Scientist: The target is polyketide cyclase/dehydrase from Erythrobacter dokdonensis: MPSIWHLWTDPDTWGAWDGGPIQARAATPLGPGVEGVVVPQAGPEACFTIINWQPQRSYRFATRLPLARLIVDRAVVGECPVTIRHTVWFEGLLAPLWSAILGPGFRRALPSTLTRLVALAEMGGPQ
The starting nanobody, numbered sequentially along its chain: QVQLQESGGGLVQAGGSLRLSCAASGRTDGIYAMGWFRQAPGKEREFVAAVVWSSGSTYNADSVKGRFTISRDNAKNTVSLQMNSLKPEDTAVYYCAAILFKDRDRPGDDYWGQGTQVTVSS

Colleague: All structures and outcomes here are computed predictions, with no measured affinities behind them.

Scientist: What does I99L do in the binder's CDR3?

Colleague: It comes out behind in the prediction. I99 rests against target P66 and L94, while the variant has no reliable placement. Leucine is equally hydrophobic but branches farther from the backbone, so shape may matter here.

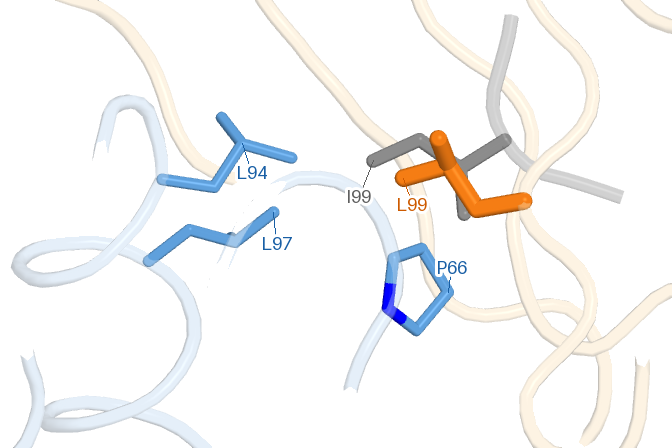
Binder I99L near target P66, L94 and L97, with the old side chain gray, the new one orange and target residues blue. Dashes in these pictures mark polar contacts in a single prediction; the text goes by what most predictions agree on, which may be fewer bonds.

Scientist: And Y59S in CDR2, together with I99K?

Colleague: A large predicted loss, with no dependable pose. Binder Y59 lies against the target's helical L97, A100 and I101. Serine removes that ring, while lysine brings charge to a nonpolar site. Either could be responsible.

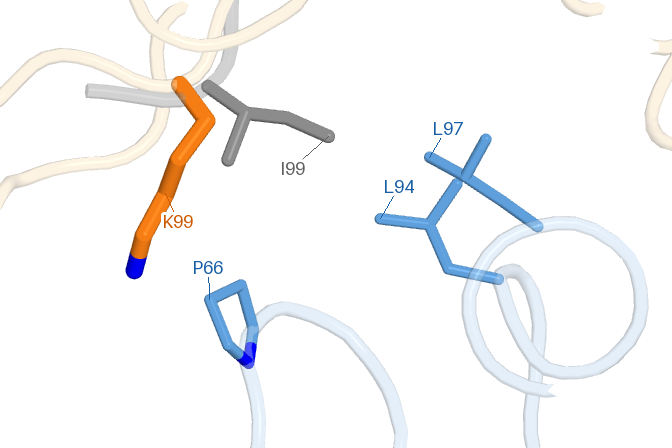
I99K, overlaid on the earlier pose, near target P66, L94 and L97.

Scientist: How about I99F?

Colleague: That falls far behind in the prediction, and its placement is uncertain. Phenylalanine stays nonpolar, but its rigid ring may not fit where isoleucine meets target P66 and L94.

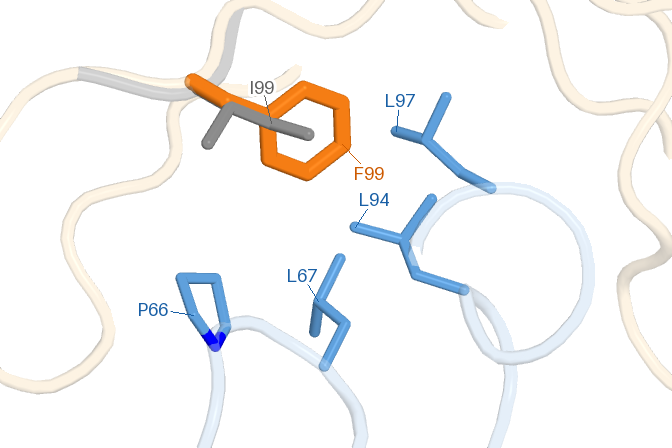
I99F, overlaid on the earlier pose, near target P66, L67, L94 and L97.

Scientist: What about Y32F in CDR1, with Y59W?

Colleague: The predicted loss is large. Binder Y32 originally touches target W98 and I101, and Y59 lies along the same helix. Both positions stay aromatic, yet no trustworthy pose emerges. The missing hydroxyls or the bulkier tryptophan might matter, but this step cannot separate them.

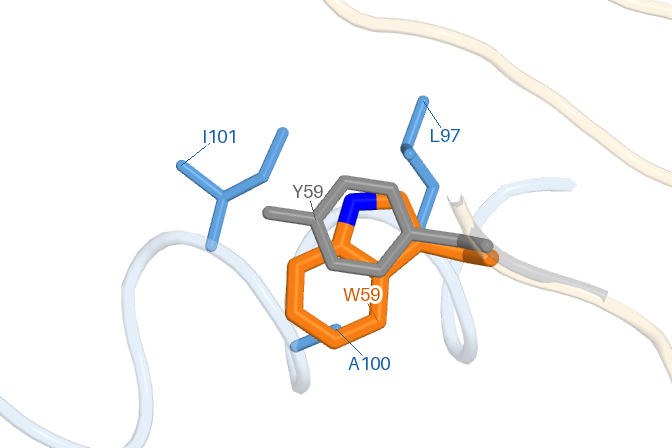
Y59W, overlaid on the earlier pose, near target L97, A100 and I101.

Scientist: Next come I99G and P107V, both in CDR3.

Colleague: Together they land far behind in the prediction, without a reliable pose. Glycine removes the side chain that meets target P66 and L94. Binder P107 has no consistent target contact, though replacing proline could loosen the loop. Neither can be blamed alone.

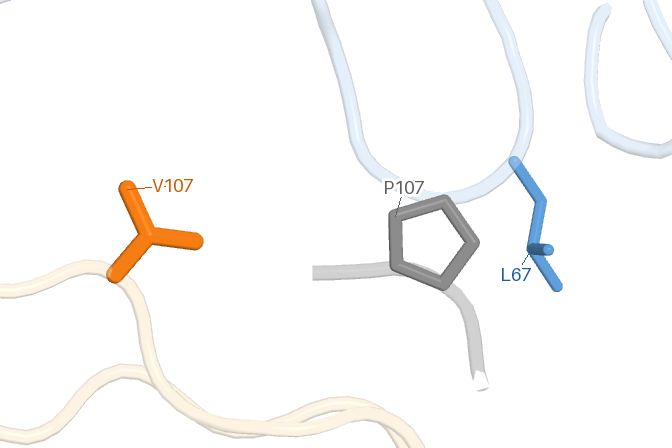
P107V, overlaid on the earlier pose, near target L67.

Scientist: And P107I by itself?

Colleague: A predicted loss. Proline has no stable contact to give up, and the variant cannot be placed with confidence, so contacts don't explain this result.

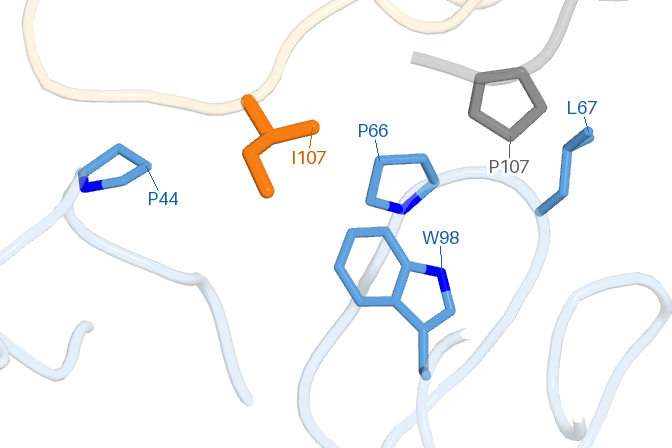
P107I, overlaid on the earlier pose, near target P44, P66, L67 and W98.

Scientist: What happens with Y59R?

Colleague: It comes out far behind in the prediction, with its binding position unresolved. A flexible, charged arginine is probably a poor replacement for a flat ring against the target's nonpolar L97, A100 and I101.

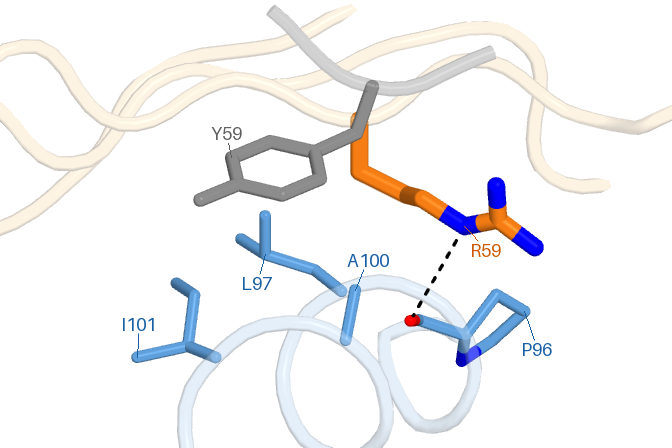
Y59R near target P96, L97, A100 and I101.

Scientist: And Y32N?

Colleague: That gives a large predicted loss and no convincing pose. Asparagine is short and polar, so it plausibly cannot cover target W98 and I101 as tyrosine does.

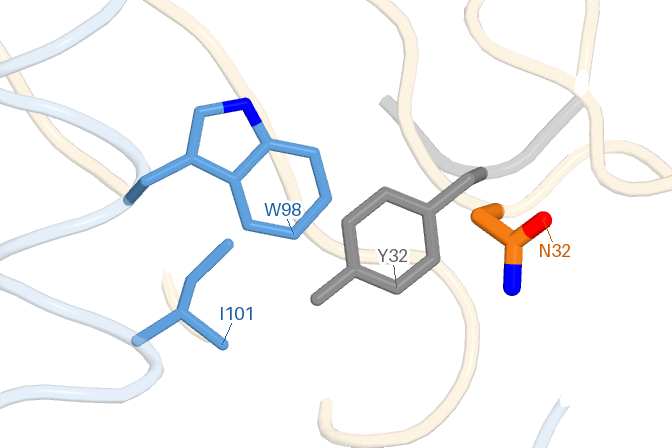
Y32N near target W98 and I101.

Scientist: Suppose A50E, in CDR2, accompanies I99L.

Colleague: The pair finishes far behind in the prediction, again without a dependable pose. The small binder A50 sits against target L97. Since I99L alone loses less, glutamate probably adds a penalty, perhaps by forcing bulk and charge against that leucine.

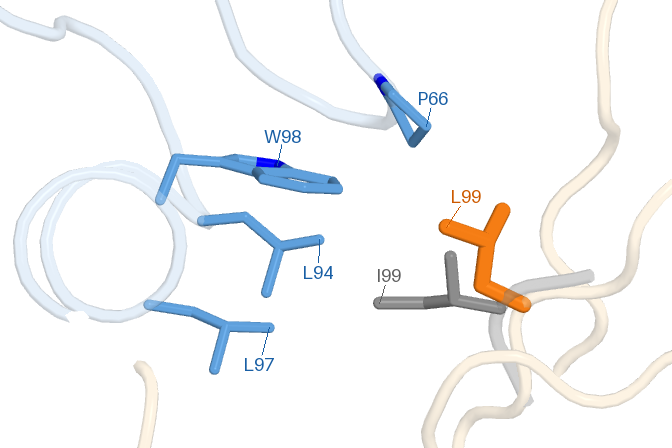
I99L, overlaid on the earlier pose, near target P66, L94, L97 and W98.

Scientist: What does P107Y do?

Colleague: It comes out ahead in the prediction. Where proline has no steady partner, tyrosine reaches target P44, L65, P66 and W98. The pose shifts: binder D105 forms a backbone-to-backbone hydrogen bond with target E45, binder R106 leans against that same residue, and binder Y32 loses target I101. Aromatic rings pack well against proline and tryptophan, which may explain why tyrosine helps where isoleucine does not. P107Y is carried into the working design.

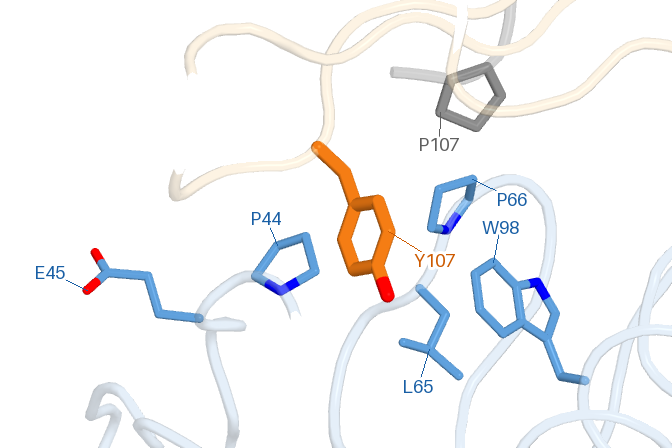
P107Y near target P44, E45, L65, P66 and W98, with the old binder overlaid on the new pose.

Scientist: On that background, how does I99D fare?

Colleague: The prediction puts it far behind the working design, with no reliable placement. Burying aspartate's charge against target P66 and L94 is probably costly, and it lacks isoleucine's hydrophobic shape.

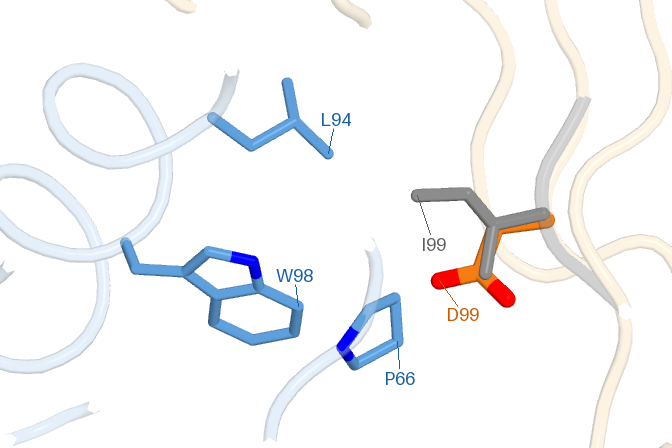
I99D, overlaid on the earlier pose, near target P66, L94 and W98.

Scientist: What about F101Y with Y107W, both in CDR3?

Colleague: A predicted gain. Binder Y101 touches target P44, as phenylalanine does. Binder W107 retains target P44, P66 and W98 but gives up L65. Elsewhere, binder I99 picks up target L67, while binder F47 loses target L97. The broader ring may seat the loop better, but neither substitution can be credited alone. Both join the working design.

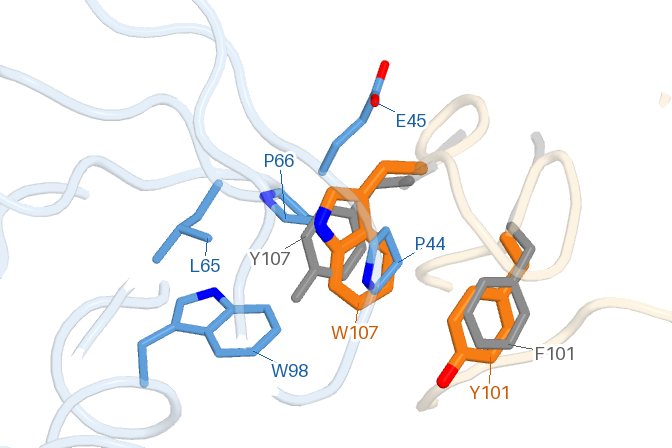
Y107W and F101Y near target P44, E45, L65, P66 and W98.

Scientist: And Y32V with D110S in CDR3?

Colleague: The result is a large predicted loss. Binder position 32 trades target W98 for I101. Binder D110 rests on target L67, whereas serine only grazes P66, L67 and L94. Binder A33, F37 and V52 gain contacts along the target helix, but binder F47 loses target L94, and binder Y59 loses target L97 and I101. The smaller side chains may let the interface slip, and the new contacts apparently don't compensate.

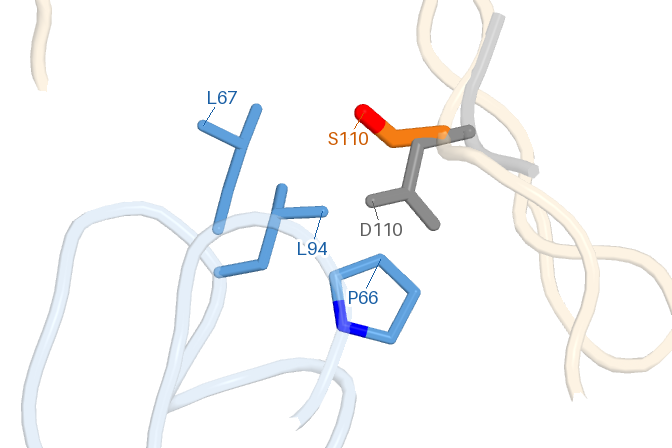
D110S near target P66, L67 and L94, with the old binder overlaid on the new pose.

Scientist: How do Y32F and Y101W do together?

Colleague: They come out behind in the prediction. Binder F32 still meets target W98, and binder W101 still meets target P44, so contacts don't explain the loss. Lost hydroxyls or extra bulk are possible causes.

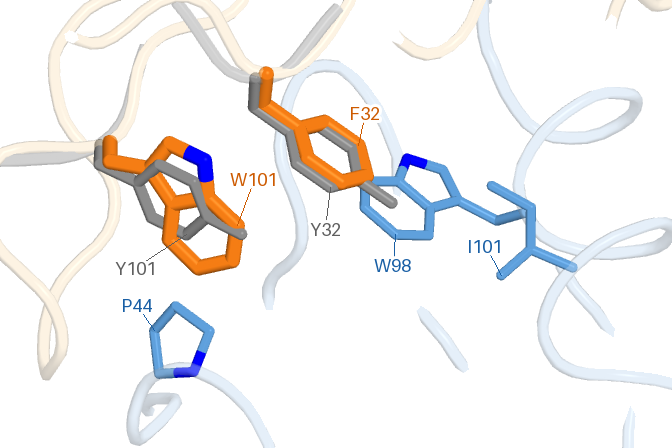
Y32F and Y101W near target P44, W98 and I101.

Scientist: And W107Y with D110T?

Colleague: That brings a predicted loss. Binder Y107 regains target L65, and T110 keeps aspartate's contact with target L67. Binder F47 recovers target L97, while binder I99 loses target L67. This reverses the contact changes seen with F101Y and Y107W, hinting that tryptophan seats the loop better, though D110T could also contribute.

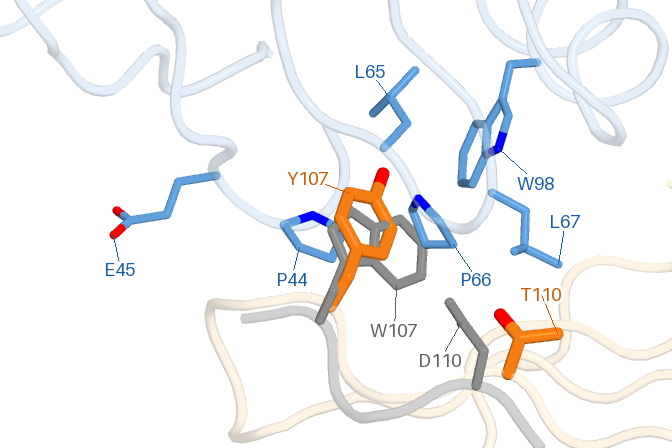
W107Y and D110T near target P44, E45, L65, P66, L67 and W98.

Scientist: Which design is best overall?

Colleague: The working design with F101Y and P107W relative to the start. It is far ahead of the starting nanobody in the prediction, with a moderately confident interface: QVQLQESGGGLVQAGGSLRLSCAASGRTDGIYAMGWFRQAPGKEREFVAAVVWSSGSTYNADSVKGRFTISRDNAKNTVSLQMNSLKPEDTAVYYCAAILYKDRDRWGDDYWGQGTQVTVSS

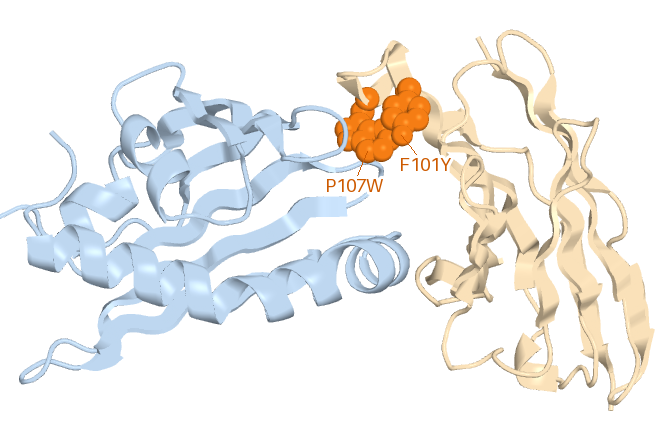
The final complex, with the target pale blue, the binder pale orange and the changed side chains at 101 and 107 as orange spheres.

Scientist: So what does this target want from a binder?

Colleague: The predictions favor close, largely aromatic coverage of its nonpolar loops and helix. Binder position 107 benefits from a large ring against target P44, P66 and W98, with tryptophan in the best design, alongside Y101 against target P44. Binder position 99 favors isoleucine against target P66, L67 and L94, and the tyrosines at 32 and 59 are worth keeping against the helix.

The binder's framework residues F37, R45, F47 and W112 cover the target patch of L67, L93, L94 and P96, though none is varied here. Binder D105 supplies a backbone hydrogen bond to target E45, and binder D110 rests on target L67, with its replacements tested only in pairs.

The predictions disfavor charge at binder positions 59 and 99, and probably 50, along with small side chains at 32. Hydrophobicity alone is not enough: leucine or phenylalanine at 99 and isoleucine at 107 all come out behind.